The target was a DUF192 domain-containing protein from Clostridia.

Target sequence: MKVTNLANGKTVAEKVSVAKSFLKRAKGLLFSPPLKENRGLWIEPCNAVHTFFMSYDIDVIFLSENCEVLHIIESMKPWKISKIVPESKAVLELPAGTAKRIPINIGDRFRLLSEDEQTN

Starting minibinder sequence: SYLLMAMLFQIVLVAGGKDTPVGREARKVSDESDSLSKEEKEERFKNFVDEHGDLILEIAARAYLKDLAENQ

Backbone model:
Amino acid sequence: MKVTNLANGKTVAEKVSVAKSFLKRAKGLLFSPPLKENRGLWIEPCNAVHTFFMSYDIDVIFLSENCEVLHIIESMKPWKISKIVPESKAVLELPAGTAKRIPINIGDRFRLLSEDEQTN
Amino acid sequence: SYLLMAMLFQIVLVAGGKDTPVGREARKVSDESDSLSKEEKEERFKNFVDEHGDLILEIAARAYLKDLAENQ
Repeated sequence: MKVTNLANGKTVAEKVSVAKSFLKRAKGLLFSPPLKENRGLWIEPCNAVHTFFMSYDIDVIFLSENCEVLHIIESMKPWKISKIVPESKAVLELPAGTAKRIPINIGDRFRLLSEDEQTN
Repeated sequence: SYLLMAMLFQIVLVAGGKDTPVGREARKVSDESDSLSKEEKEERFKNFVDEHGDLILEIAARAYLKDLAENQ
């Protein structure tokens, strides 16, 4: 899945994995190597995350049902718990520093290109 | 097994929608984590699981059954 920021037309991530099943949502990035550039993890439904047992920082983007950015945690450290973001329907986890580099701001809207992307 | 409980805790955070007793204890670990060694963090998590494990399992089990009903 590809994610773009409609506020500036820039690509947020080229290849985002999607976690919608119970086990994938529970697992998150736990036991995974650090996210490479242009990669991410989309977790849905989700309105809060933790980084217990992780070994690297991530950027965490909280999104409404309309893919509008509600809250951003830049460089969330291991062993942290986010606040609950009541209106968040999904979370996008990205390499640390991505939100500054694109940039991503609260109120931006994302466009998602479906999982059947052209790689085949 | 405490790694499994960390995975289930992710589900618990979302399933609560609001603050829970188990969420409040975990936030204390989060708030203090910068001043703790890796071993101290793991011990704090183990104690949290020992105190709140039944609640974590109950909430996670309910969420799992709801997920099964929606994905059949």

All structures and binding outcomes described here were computed, not measured.

## Candidate 1

Ile11→Leu, in the binder's first helix, ranked far worse than the starting design, the first parent. Isoleucine had rested against target Phe22, Arg25 and Ala26, whereas the mutant could not be placed reliably on the target. Because the two side chains are isomers, shape probably mattered here.

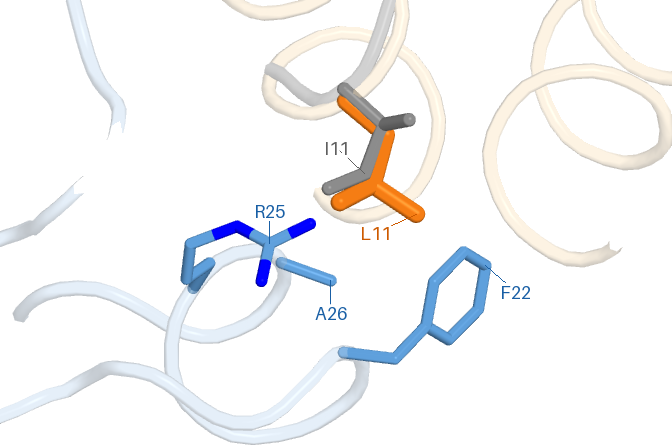
Ile11→Leu beside target Phe22, Arg25 and Ala26, with the old side chain gray, the new one orange and target residues blue. Throughout, dashed lines are the polar contacts of just the one model drawn; some don't hold up in repeat predictions, and the text doesn't count them.

## Candidate 2

Predicted binding was greatly reduced by Gln10→Met/Gly17→Leu. In helix 1, Gln10 had hydrogen-bonded to the backbone of target Ala48 and His50. Methionine lay against target Leu30, His50 and Phe53 without those bonds, and the binder shifted. Loop position 17 made no stable contact either way, so the lost bonds were the likelier cause.

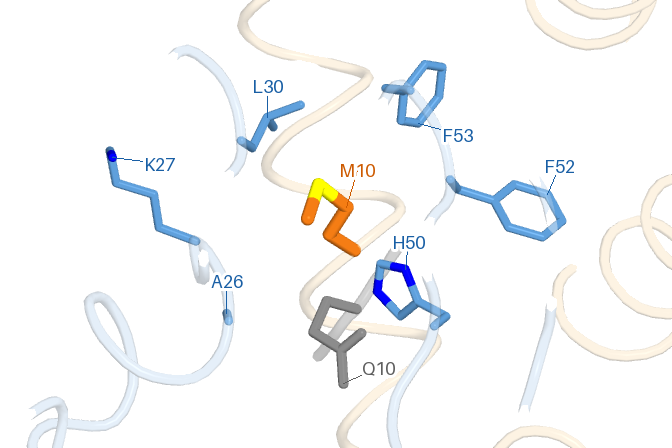
Gln10→Met with target Ala26, Leu30, His50 and Phe53.

## Candidate 3

With Gly17→Lys/Asp67→Asn, the modelled interaction got weaker. Asp67, in helix 3, had formed a salt bridge with target Arg25, which the uncharged asparagine only grazed. Losing the charge pair may explain the decline, although Lys17, which found no lasting partner, could have contributed.

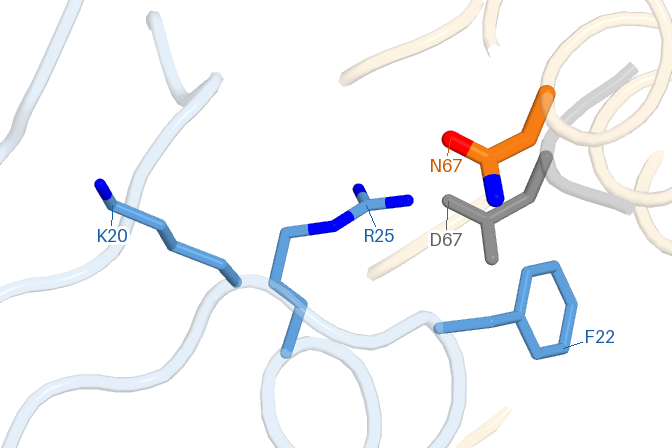
Asp67→Asn near target Lys20, Phe22 and Arg25.

## Candidate 4

Lys41→Ile, in helix 3, was predicted to be neutral and was not retained. Both side chains leaned on target Trp79, and isoleucine also reached target Phe52. The positive charge therefore seemed dispensable.

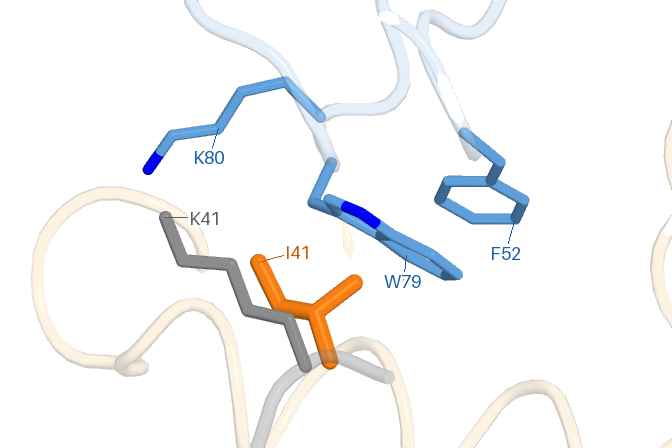
Lys41→Ile with target Phe52, Trp79 and Lys80.

## Candidate 5

Lys41→Arg/Asp67→Tyr ranked better and became the parent. Arginine preserved the contact with target Trp79, while tyrosine exchanged the salt bridge to target Arg25 for packing against Ser21 and Phe22. An aromatic ring beside a phenylalanine plausibly repaid the lost charge pair, but neither mutation was tested alone.

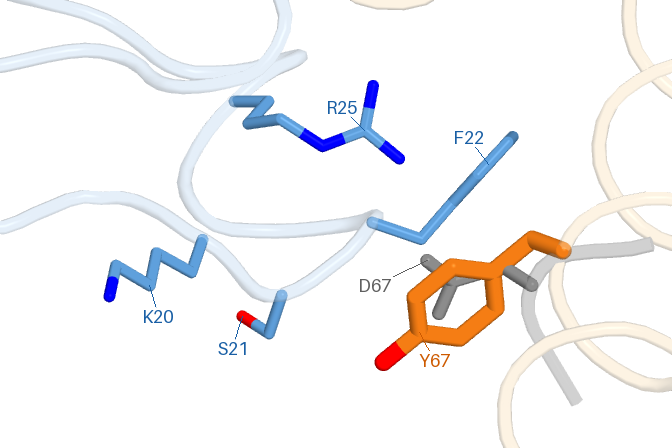
Asp67→Tyr beside target Ser21, Phe22 and Arg25.

## Candidate 6

Computed binding went down sharply with Leu3→Thr/Ala63→Pro, and no dependable complex emerged. Leu3, early in helix 1, had contacted target Phe31 and Phe53, rings poorly suited to a small polar threonine. Ala63 had only brushed target Phe22, but proline could have disrupted helix 3. Either mutation might have been responsible.

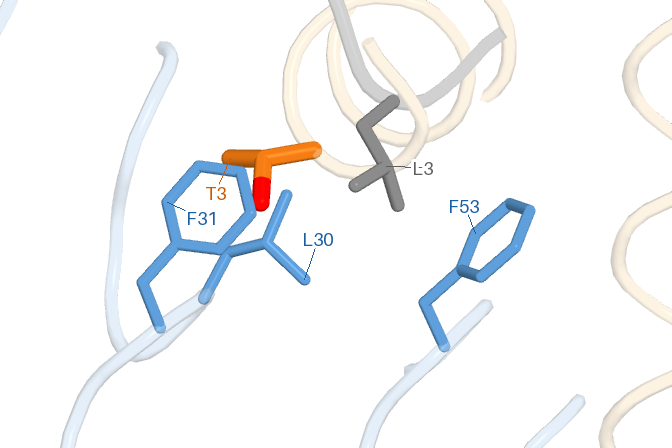
Leu3→Thr, overlaid on the parent's pose, with target Leu30, Phe31 and Phe53.

## Candidate 7

Val14→Tyr/Tyr64→Met was predicted to be strongly deleterious. In helix 1, Val14 had touched target Cys46, and tyrosine added the flanking Pro45 and Asn47. In helix 3, Met64 still met target Phe22. Although binder Met7 lost touch with target Leu30, the contacts did not explain so large a decline.

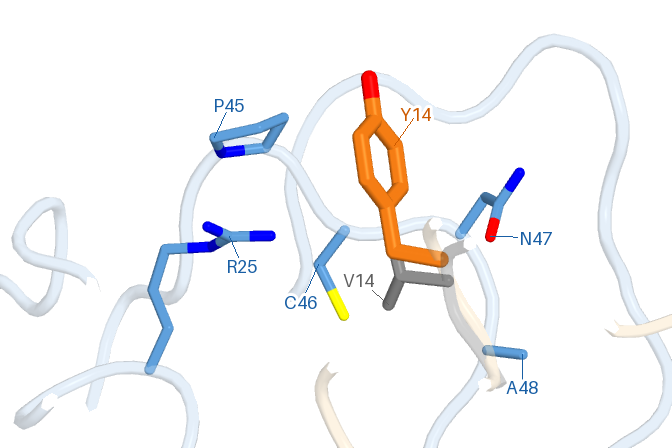
Val14→Tyr near target Pro45, Cys46 and Asn47.

## Candidate 8

Arg27→Leu, in helix 2, made the modelled interaction much weaker. Arginine had lain along target Ile81 and hydrogen-bonded to its backbone; leucine met target Ile84 instead. Binder Ser33 also lost its bond to the backbone of target Trp79, suggesting a wider disturbance along this loop.

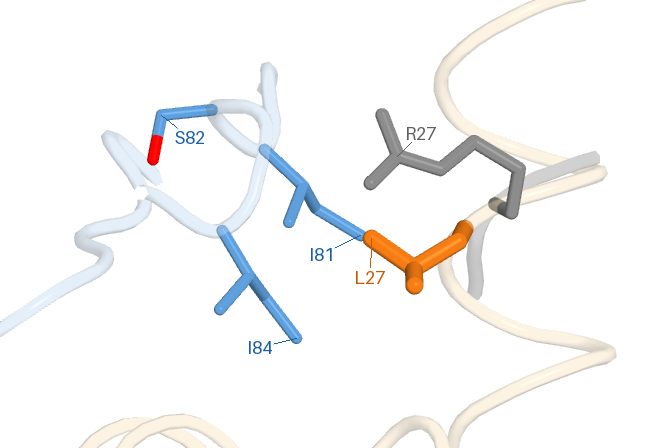
Arg27→Leu with target Ile81, Ser82 and Ile84.

## Candidate 9

Val14→Asn improved predicted binding and was carried forward. Asparagine kept valine's contact with target Cys46 and added hydrogen bonds to the backbone of target Asn47 and Ala48. Its compact amide apparently satisfied polar groups on this loop that a hydrocarbon side chain could not.

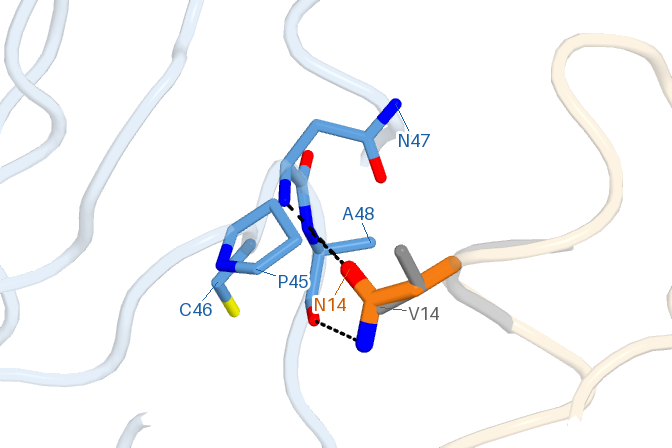
Val14→Asn beside target Cys46, Asn47 and Ala48.

## Candidate 10

On the new parent, Arg27→Leu left predicted binding essentially unchanged and was not kept. Leucine maintained contact with target Ile81 but lacked arginine's hydrogen bond, here to the backbone of target Ser82. Binder Lys18 took over that bond, perhaps compensating. The same mutation thus fared differently in two nearly identical parents.

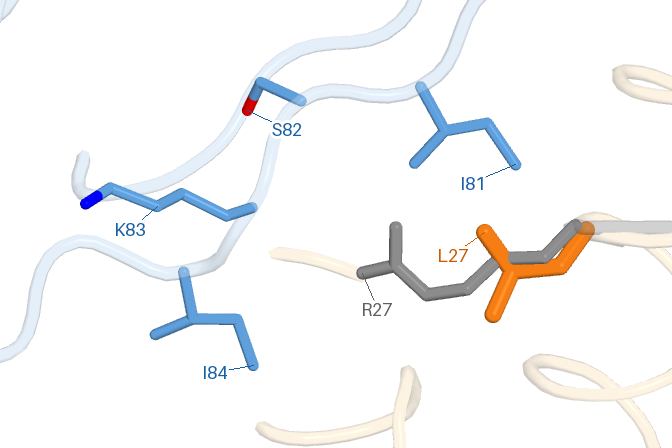
Arg27→Leu with target Ile81, Ser82, Lys83 and Ile84.

## Candidate 11

Ile11→Ser/Lys18→Ala ranked worse than the parent. Serine still touched target Phe22 but no longer Arg25 or Ala26, and binder Asn14 lost its hydrogen bonds to the target backbone. In the binder's loop, Ala18 settled against target Ile84, which lysine had scarcely reached. Poorer seating of helix 1 was a likely cause, though not an isolated one.

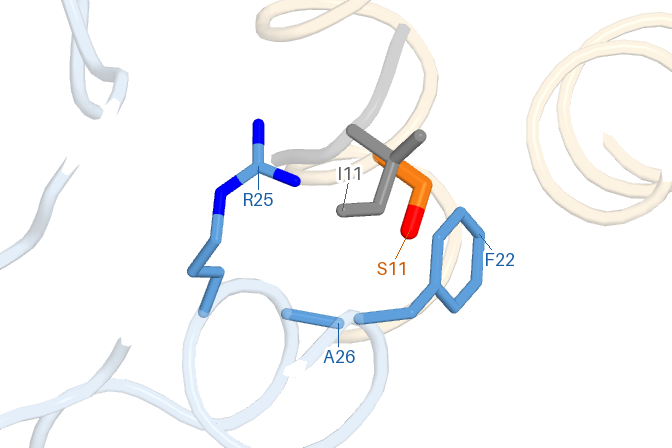
Ile11→Ser near target Phe22, Arg25 and Ala26.

## Candidate 12

Leu13→Val, in helix 1, sent computed binding steeply down. Leucine had fitted against target Val49, His50 and Ile81; valine gained target Ala48 but lost His50. The site seemed to need leucine's reach, and valine's lower helix propensity may have added to the cost.

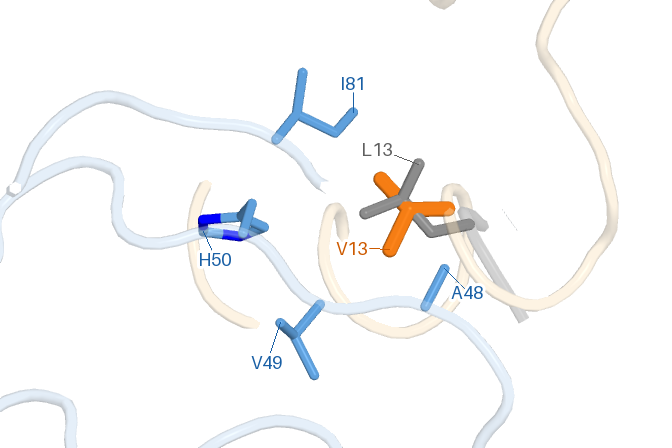
Leu13→Val among target Ala48, Val49, His50 and Ile81.

## Candidate 13

The modelled interaction got far weaker with Arg41→Asn/Ala63→Leu. Asparagine kept the contact with target Trp79 and added a bond to its backbone, while position 63 still only skimmed target Phe22. These local contacts offered little explanation. Losses elsewhere may have mattered: binder Met7 parted from target Phe31, and binder Arg27 from target Ile81 and Ser82.

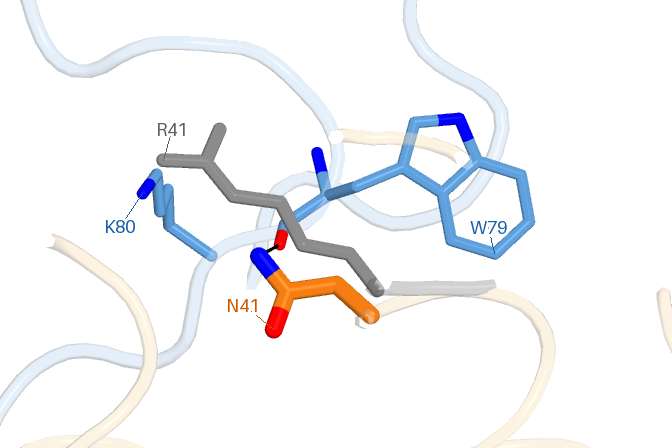
Arg41→Asn beside target Trp79 and Lys80.

## Candidate 14

Ser30→Gly, in helix 2, reduced predicted binding. Serine had nestled against target Phe52 and Ile81 and hydrogen-bonded to the backbone of target Trp79. Glycine made only glancing contacts. Removing the side chain probably cost both packing and a polar anchor, and may have loosened the helix.

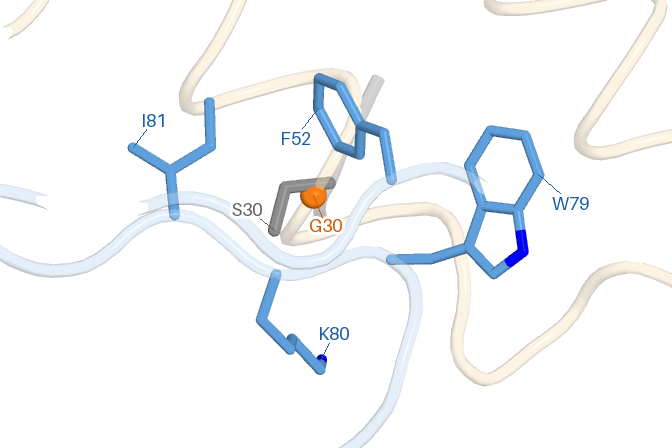
Ser30→Gly with target Phe52, Trp79, Lys80 and Ile81.

## Candidate 15

Gln10→Tyr/Asp34→Gln ranked far worse, and its position on the target was uncertain. In the parent, Gln10 had bonded to the backbone of target Ala48 and His50, and Asp34, in helix 2, had formed a salt bridge with target Lys80. A bulky ring was unlikely to mimic the amide, and Gln34 lacked the charge, so both mutations were suspect.

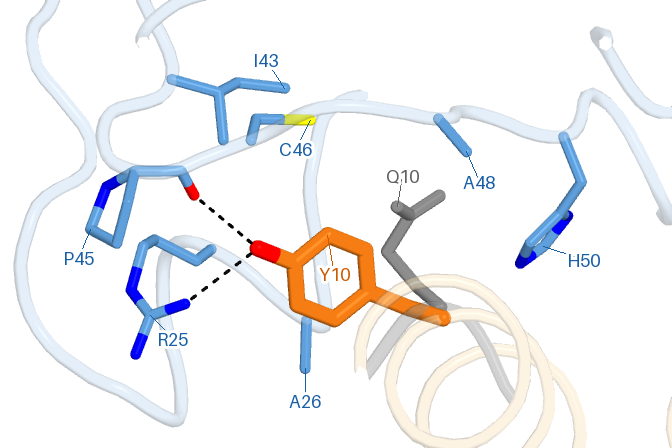
Gln10→Tyr near target Ala26, Ala48 and His50.

## Candidate 16

Computed binding went up with Lys18→Tyr/Val22→Ala, and both mutations entered the parent. Whereas lysine had only grazed target Ile84, tyrosine lay against both Lys83 and Ile84. Position 22, in helix 2, made no persistent target contact before or after. The ring's broader packing was a plausible source of the gain, but an indirect effect of Ala22 remained possible.

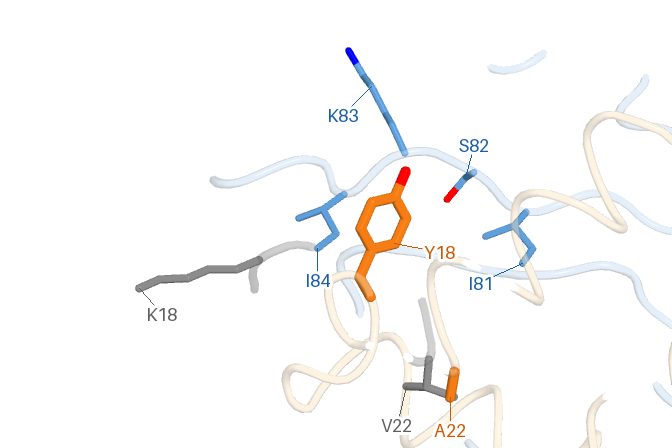
Lys18→Tyr/Val22→Ala with target Ile81, Ser82, Lys83 and Ile84.

## Candidate 17

Leu65→Ala, in helix 3, ranked about level with the parent and was not adopted. Neither side chain engaged the target steadily, consistent with a position outside the interface.

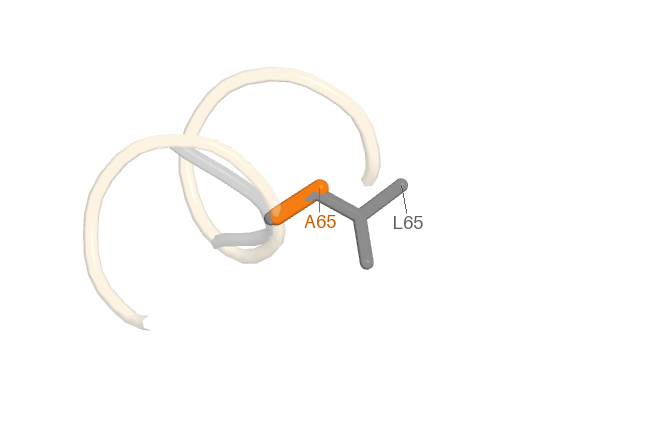
Leu65→Ala, with no target residue near enough to be shown.

## Candidate 18

Ala26→Gly/Arg27→Leu, both in helix 2, was predicted to be highly deleterious. Glycine gave up alanine's contact with target Phe52, while position 27 touched the target only marginally with either side chain. Lost packing and a more flexible helix were possible causes, but the variable behavior of Arg27→Leu prevented assigning the decline to glycine alone.

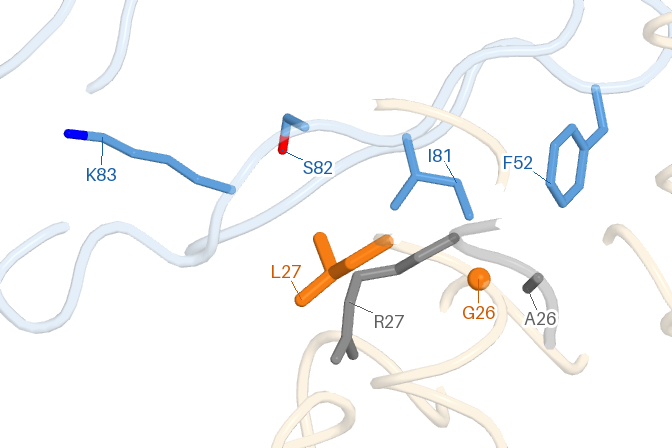
Ala26→Gly/Arg27→Leu near target Phe52, Ile81 and Ser82.

## The final design

Candidate 16 was the best overall and ranked far better than the starting design. It carried Val14→Asn/Lys18→Tyr/Val22→Ala/Lys41→Arg/Asp67→Tyr, and its interface was predicted with confidence.

Final sequence: SYLLMAMLFQIVLNAGGYDTPAGREARKVSDESDSLSKEEREERFKNFVDEHGDLILEIAARAYLKYLAENQ

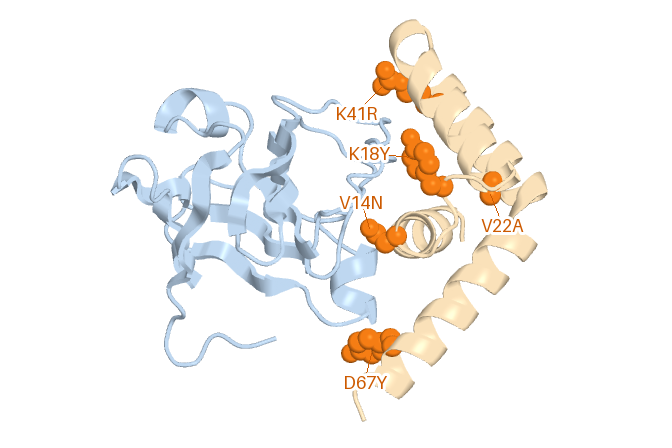
The final complex, with the target pale blue, the binder pale orange and side chains that differ from the start as orange spheres.

The predictions favored a first helix that combined fitted hydrophobic side chains with amides directed at the target backbone. Binder Leu3 and Met7 covered target Phe31, Ile11 met the target helix around Phe22, and Leu13 reached target Val49, His50 and Ile81. Binder Gln10 and Asn14 supplied hydrogen bonds to target Asn47, Ala48 and His50. Asn14 was the only gain traced to a single mutation.

In helix 2, the favored design placed small side chains at positions 26 and 30 against target Phe52 and Ile81, with a hydroxyl at 30, and an acid at 34 opposite target Lys80. Position 41 accepted lysine, arginine or isoleucine, all offering hydrocarbon surface to target Trp79. Binder Tyr18 and Tyr67 extended the packing to target Lys83 and Ser21, respectively, although each arrived with a second mutation.

The predictions argued against even conservative replacements at binder positions 11 and 13, and against glycine at 30. Less directly, paired mutations warned against removing the amide at 10, shrinking Leu3, or putting glycine at 26 or proline at 63. Leucine at 27 was neutral at best.